# Mutating a nanobody against Pam3 gp18

The target is the cyanophage baseplate Pam3 plug gp18 domain-containing protein.

Target sequence: MQIITLSAEMSQQFNISLDSVSCTMKFHQHTTGLYLDLWVGDAAVCLGVLCMNANRLVRYSYLRARTGFSGDLFFIDSQGADDPQWSELGTRFQLCYITNAELESAAA

Starting nanobody: QVQLQESGGGLVQPGGSLRLSCAASGFTASPVAEYWVRQAPEKGLEWVSTIFTENGNTYYKESVKGRFTVSRDNAKNTLYLQMNSLKPEDAAQYYCATYKVGRDSNPKDYRGQGTQVTVSS

In silico complex, binder last:
Amino acid sequence: MQIITLSAEMSQQFNISLDSVSCTMKFHQHTTGLYLDLWVGDAAVCLGVLCMNANRLVRYSYLRARTGFSGDLFFIDSQGADDPQWSELGTRFQLCYITNAELESAAA
Amino acid sequence: QVQLQESGGGLVQPGGSLRLSCAASGFTASPVAEYWVRQAPEKGLEWVSTIFTENGNTYYKESVKGRFTVSRDNAKNTLYLQMNSLKPEDAAQYYCATYKVGRDSNPKDYRGQGTQVTVSS
Repeated sequence: MQIITLSAEMSQQFNISLDSVSCTMKFHQHTTGLYLDLWVGDAAVCLGVLCMNANRLVRYSYLRARTGFSGDLFFIDSQGADDPQWSELGTRFQLCYITNAELESAAA
Repeated sequence: QVQLQESGGGLVQPGGSLRLSCAASGFTASPVAEYWVRQAPEKGLEWVSTIFTENGNTYYKESVKGRFTVSRDNAKNTLYLQMNSLKPEDAAQYYCATYKVGRDSNPKDYRGQGTQVTVSS
């Protein structure tokens, strides 16, 4: 499992390697919550996904097979069960990446 | 089956110390994050402290910072809460909890049955 340290910003975009796949992540704060866009190269894995505490962000995207993205992402509130918001990213709200291999071993 | 068992509660005087333990079984991999919550009669469940498995980072409720220390013994698969300088307001049923991710599910938290901490003057 990998913890992705975000900046406390209303909008951020960066490249990151997840299980040897080069991805682009964009987070954007709206009044309704924090949203994720995720790409592999120019191919979208998921767009406009509302980030919720302890909810997998990519799980049901049918586009993951076309992109080669594997595993999943989720936020954990280190201090409760609130959904993530921009001002406490990287501290209170921790973004976690879990590989498919780790998900399979956790099924026990 | 995931099972968590808290222990180490008891009666202590103000200013005293206790060490709570949480033994985990039924896990095949390390949890994502582990935490302590407490419940007193005047309050609902109150978050106390969290530790993340990947990096060992710890987080504390403001009112317990400097007095409580969360830690983990990976060899024993056991979570600890060292509580120093205990106050009457710390008296509660203490629960350990963990986030675990399954192949086909969201992260799910599991909670033990709790251990009672009583602080008397």

All structures and binding outcomes here are computed predictions, not measurements.

## 1. P107→V

The predicted grip of the P107→V mutant neither tightens nor loosens. In CDR3, valine rests against target A54 and F74 just as proline does, suggesting that another compact, nonpolar side chain can serve here. The starting design remains the incumbent, the best so far.

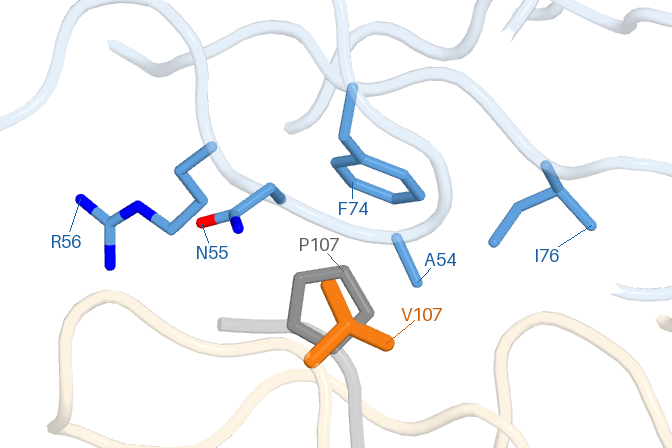
P107→V, with the old side chain gray, the new one orange, and target A54, F74 and neighbors blue. The close-ups each come from a single predicted structure, whose polar contacts are dashed; some don't hold up in repeat predictions, and the text doesn't count them.

## 2. S30→I and F52→W

The binder bearing S30→I and F52→W is predicted to engage the target far more tightly than the incumbent. In CDR1, isoleucine reaches target E102 and A106, where serine has no lasting contact. In CDR2, tryptophan keeps phenylalanine's target partners: I3, I76, S78 and Q94. Both plausibly bury more surface, though this mutant cannot separate their contributions. It becomes the incumbent.

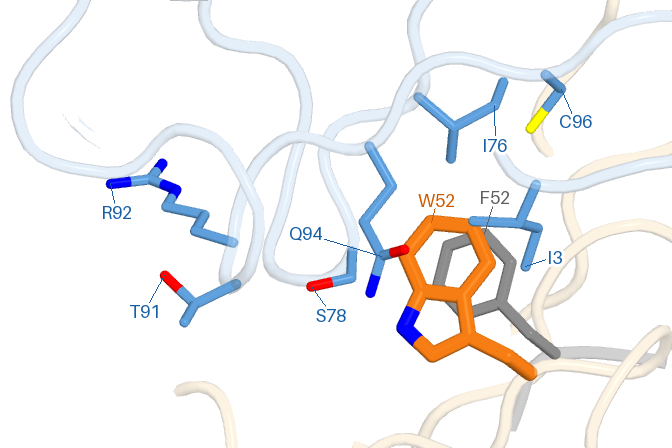
F52→W beside target I3, I76, S78 and Q94.

## 3. P107→F

Put simply, P107→F is expected to make the binder stick far less tightly. The ring gains target N55 but loses I76, and binder S105 loses its backbone hydrogen bond to target R56. Phenylalanine may be too bulky for CDR3 to settle in place.

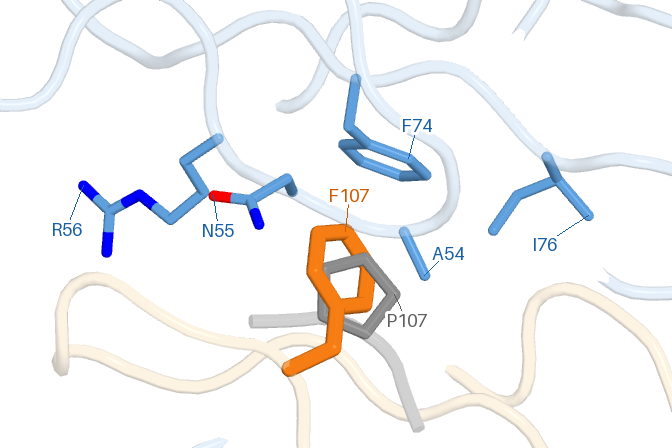
P107→F beside target A54, N55, F74 and I76.

## 4. A29→I

For A29→I, predicted affinity drops sharply. This CDR1 alanine only grazes target A106, and isoleucine only grazes A107, so the contacts do not explain the loss.

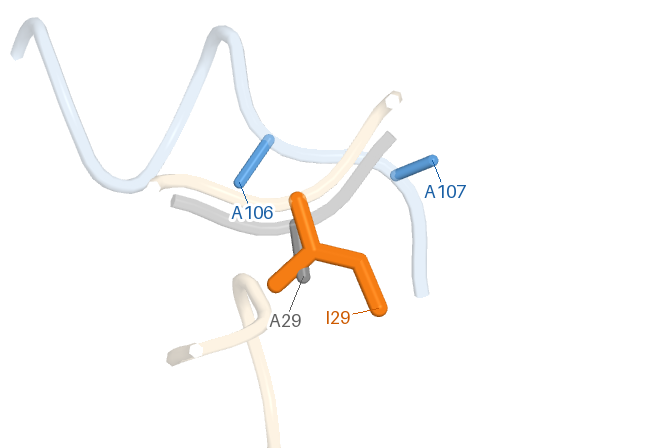
A29→I near target A106 and A107.

## 5. R103→L

What R103→L does to modelled binding is weaken it. In CDR3, leucine keeps the backbone hydrogen bond to target R56 and the contacts with target L103 and E104, even adding A107. The likely cost is the loss of positive charge beside the target's acidic E104.

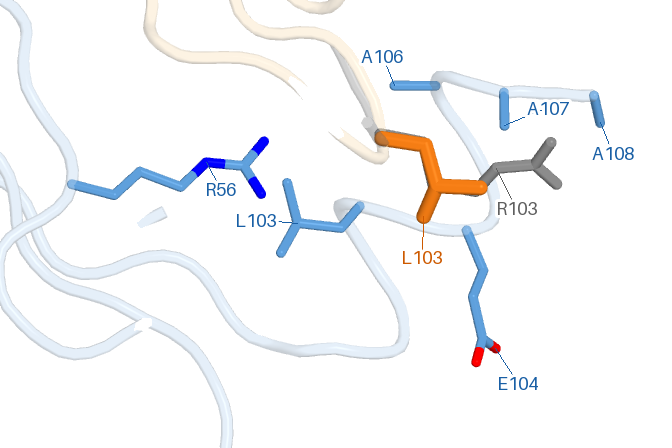
R103→L beside target R56, L103, E104 and A107.

## 6. Y59→L and V101→T

With Y59→L and V101→T, the computed grip loosens greatly. In the incumbent, Y59 of CDR2 brushes target G90 and Q94, while V101 of CDR3 lies against target F74. Polar threonine may suit that aromatic neighbor poorly, but the mutant cannot be placed reliably on the target, and either mutation could be responsible.

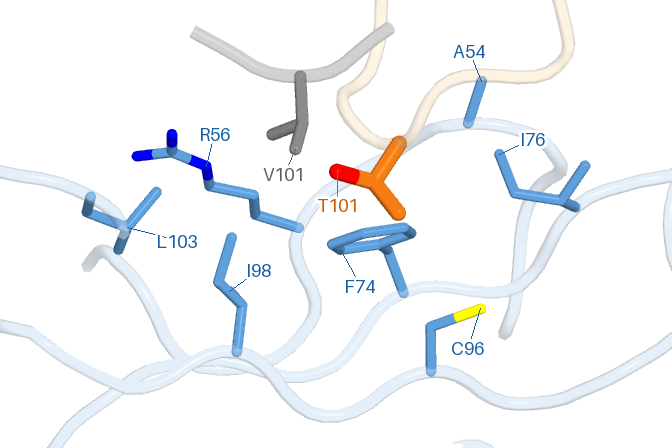
V101→T laid onto the earlier design's pose, near target F74, I98 and L103.

## 7. V32→M

The binder bearing V32→M is predicted to engage the target far less tightly than the incumbent. This CDR1 valine touches target M1 and F74, and methionine extends to I76 and C96 as well. Meanwhile, binder G102 and S105 lose their backbone hydrogen bonds to target R56, suggesting that the longer side chain unsettles CDR3.

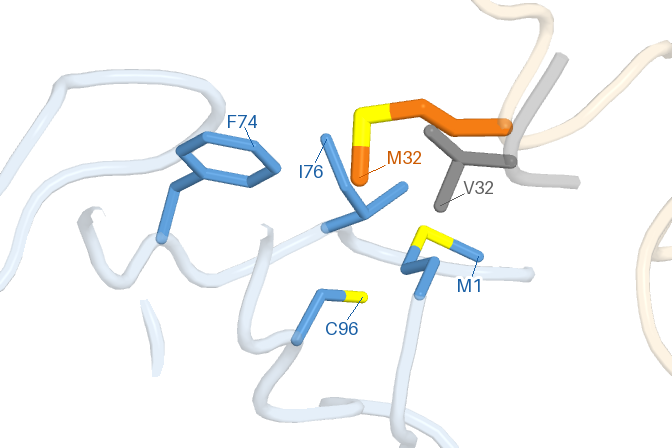
V32→M among target M1, F74, I76 and C96.

## 8. V32→F

In plain terms, V32→F makes the modelled binder stick much less tightly. The ring keeps target M1 and F74 and adds I76, but binder Y99 loses its contact with target A54 and its hydrogen bonds to N53 and G80. Again, bulk at position 32 seems to come at CDR3's expense.

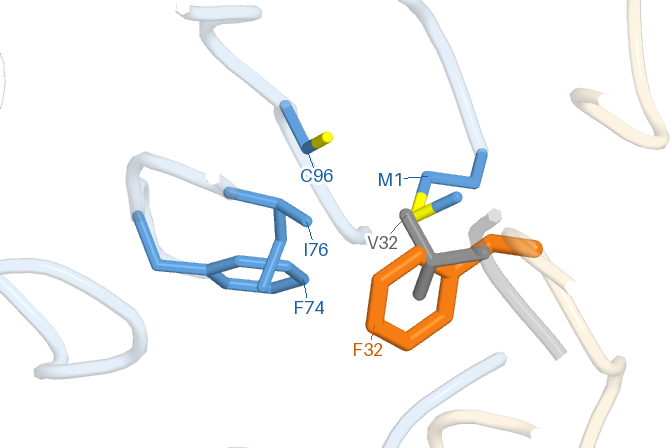
V32→F among target M1, F74, I76 and C96.

## 9. I30→P

Predicted affinity falls steeply with I30→P. Isoleucine leans on target E102 and A106, whereas proline makes no persistent contact. The lost packing probably matters, and proline's constrained backbone may also reshape CDR1.

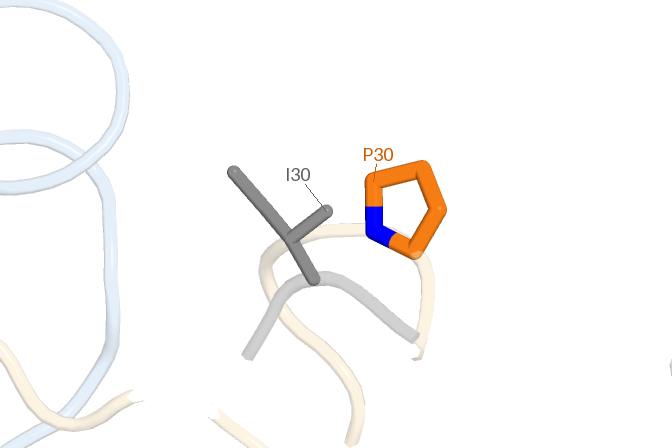
I30→P, with the old binder laid onto the new pose and no target residue close enough to draw.

## 10. V32→Y and E54→W

Together, V32→Y and E54→W weaken computed binding. Tyrosine adds target I98 to valine's contacts, while tryptophan in CDR2 trades target Q2 for C96. Binder Y99 loses its hydrogen bond to target N53, and binder P107 parts from target I76. This fits crowding at position 32, although the mutations' separate effects are unknown.

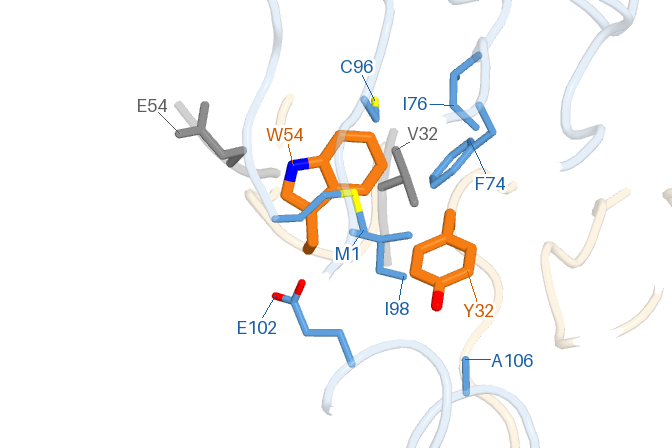
V32→Y and E54→W with target M1, F74, C96 and I98.

## 11. Y99→F

The predicted grip of the Y99→F mutant loosens markedly. This CDR3 tyrosine hydrogen-bonds to target N53 and the backbone of G80, and lies against A54 and I76. Phenylalanine retains only the I76 contact. Since the side chains differ by just a hydroxyl, that group appears to anchor the ring.

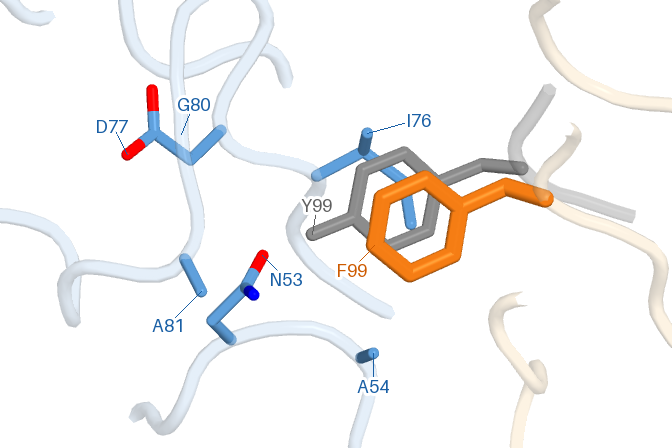
Y99→F beside target N53, A54, I76 and G80.

## 12. T28→I and P107→Y

The binder bearing T28→I and P107→Y is expected to engage the target far less tightly than the incumbent. Position 28 in CDR1 only skims the target's C-terminal end with either residue. Tyrosine at 107, however, gives up proline's contacts with target A54, F74 and I76. That echoes P107→F, though T28→I may share the cost.

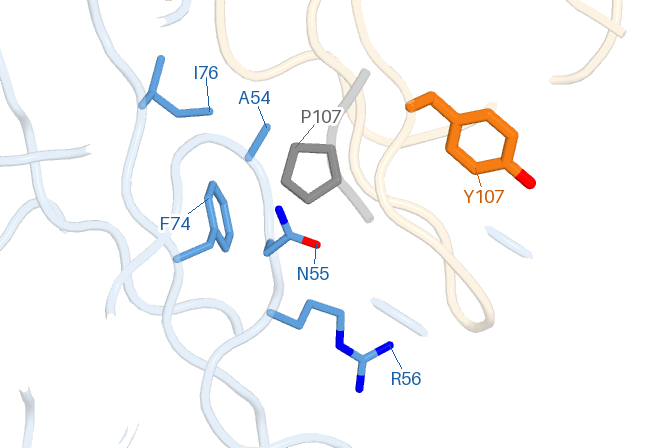
P107→Y with target A54, F74 and I76.

## 13. V101→I

Put simply, V101→I is predicted to make the binder stick more tightly. Valine touches only target F74, while isoleucine, a carbon larger, also reaches target I98 and L103. It appears to fill this hydrophobic patch more completely, and the mutant becomes the incumbent.

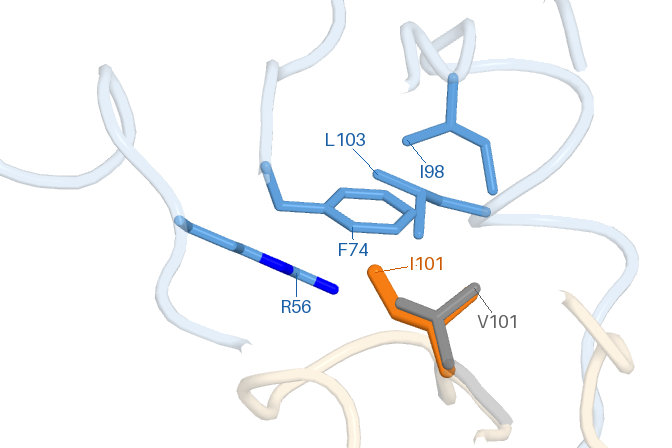
V101→I beside target F74, I98 and L103.

## 14. T53→I

With T53→I, predicted affinity rises. Neither residue at this CDR2 position stays in contact with the target, although binder D104 now meets target A108. The effect may be indirect, as the contacts offer no clear explanation. This mutant is the new incumbent.

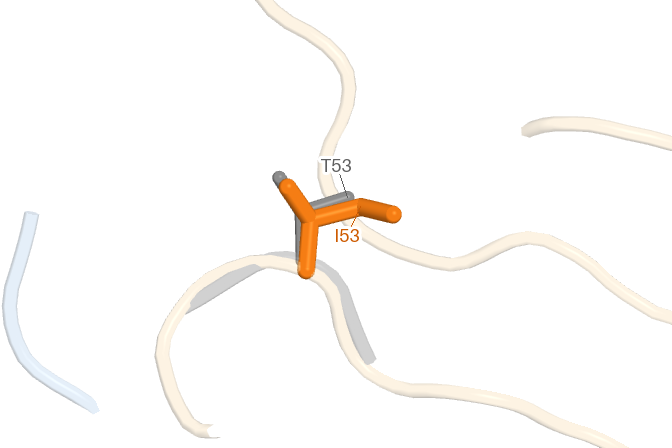
T53→I, with no target residue close enough to draw.

## 15. T28→G

What T28→G does to modelled binding is leave it about as it is. In the current incumbent, T28 rests on target A107 and forms a backbone-to-backbone hydrogen bond with it. Glycine merely brushes that region, and binder I30 loses target E102. A salt bridge gained between binder R103 and target E104 may compensate. The incumbent keeps T28.

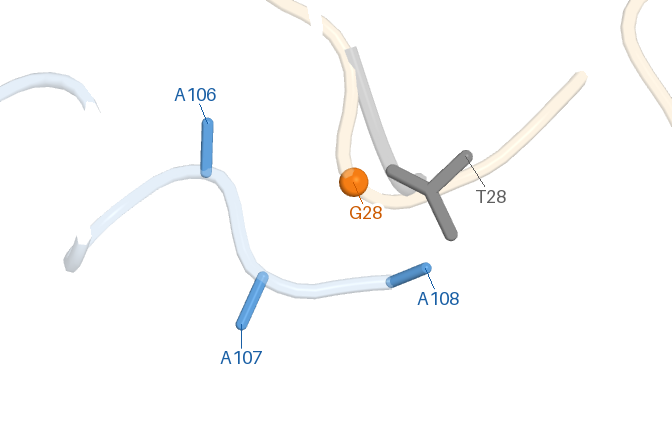
T28→G near target A106, A107 and A108.

## 16. W52→F and D104→Y

The computed grip of the mutant with W52→F and D104→Y loosens. The smaller ring at 52 loses target I3, while tyrosine in CDR3 keeps the backbone hydrogen bond to target R59 but loses A108. Binder Y99 also drops its bond to target G80. The result is consistent with a preference for tryptophan at 52, without isolating it.

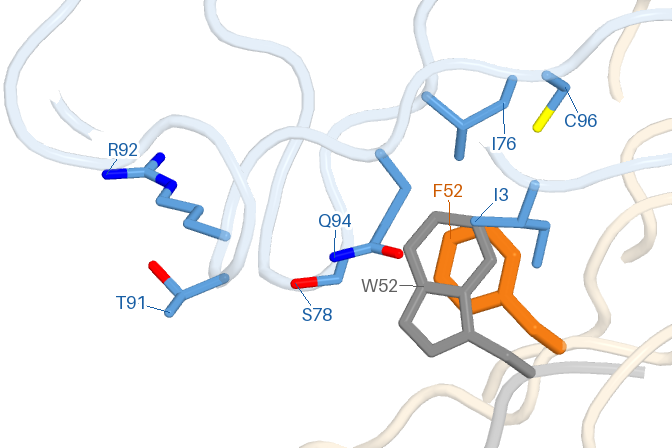
W52→F beside target I3, I76, S78 and Q94.

## 17. R103→K

The binder bearing R103→K is predicted to engage the target about as tightly as the incumbent. Lysine preserves the backbone bond to target R56 and the contacts with target L103 and E104, forming a salt bridge with the latter. Set beside R103→L, this suggests that positive charge matters more than arginine's shape. The incumbent stands.

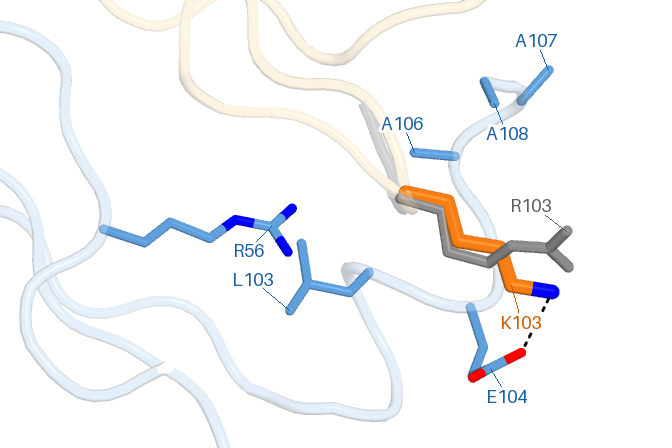
R103→K beside target R56, L103 and E104.

## 18. Y35→Q

In short, Y35→Q is expected to make the binder stick less tightly. This CDR1 tyrosine lies against target S78 and Q79, whereas glutamine hydrogen-bonds to the target backbone at D77 and G80. Binder Y99 and G102 lose their bonds to target G80 and R56, respectively, so the new bonds may simply displace existing ones while sacrificing the ring's packing. Y35 stays.

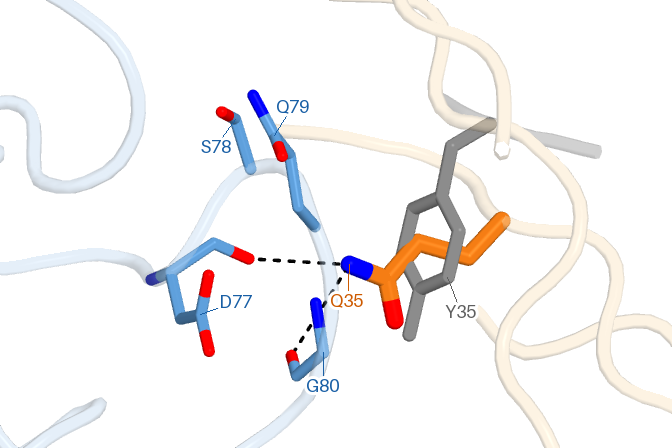
Y35→Q beside target D77, S78, Q79 and G80.

## The best design and what the target favors

Mutant 14 ranks best overall. It carries S30→I, F52→W, T53→I and V101→I, and is predicted to bind far more tightly than the start, with a confidently modelled interface.

Final sequence: QVQLQESGGGLVQPGGSLRLSCAASGFTAIPVAEYWVRQAPEKGLEWVSTIWIENGNTYYKESVKGRFTVSRDNAKNTLYLQMNSLKPEDAAQYYCATYKIGRDSNPKDYRGQGTQVTVSS

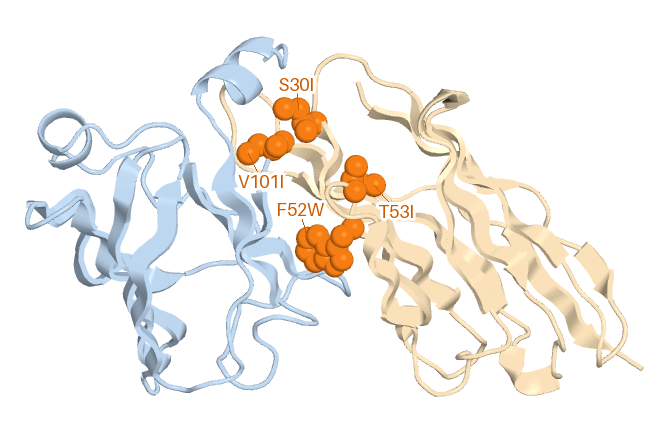
The final complex, with the target pale blue, the binder pale orange, and side chains that differ from the start as orange spheres.

The predictions favor a binder that covers the target's hydrophobic surface around I3, F74, I76 and I98 with closely sized side chains: valine at 32, isoleucine at 101, and compact proline or valine at 107. They also favor isoleucine at 30 together with tryptophan at 52, and, for unclear reasons, isoleucine at 53.

Around that core, they favor tyrosine at 99 for its hydrogen bonds, tyrosine at 35 against target S78 and Q79, and a positive residue at 103 beside target E104. The hydrogen bonds from binder residues 102–106 to target N55, R56 and R59, mostly made by backbone, appear worth preserving.

The changes to avoid, by these predictions, are larger residues at 32, aromatic rings at 107, isoleucine at 29, proline at 30, and removal of the hydroxyl at 99 or the charge at 103. Added contacts seem to help only when they leave CDR3's hydrogen bonds intact.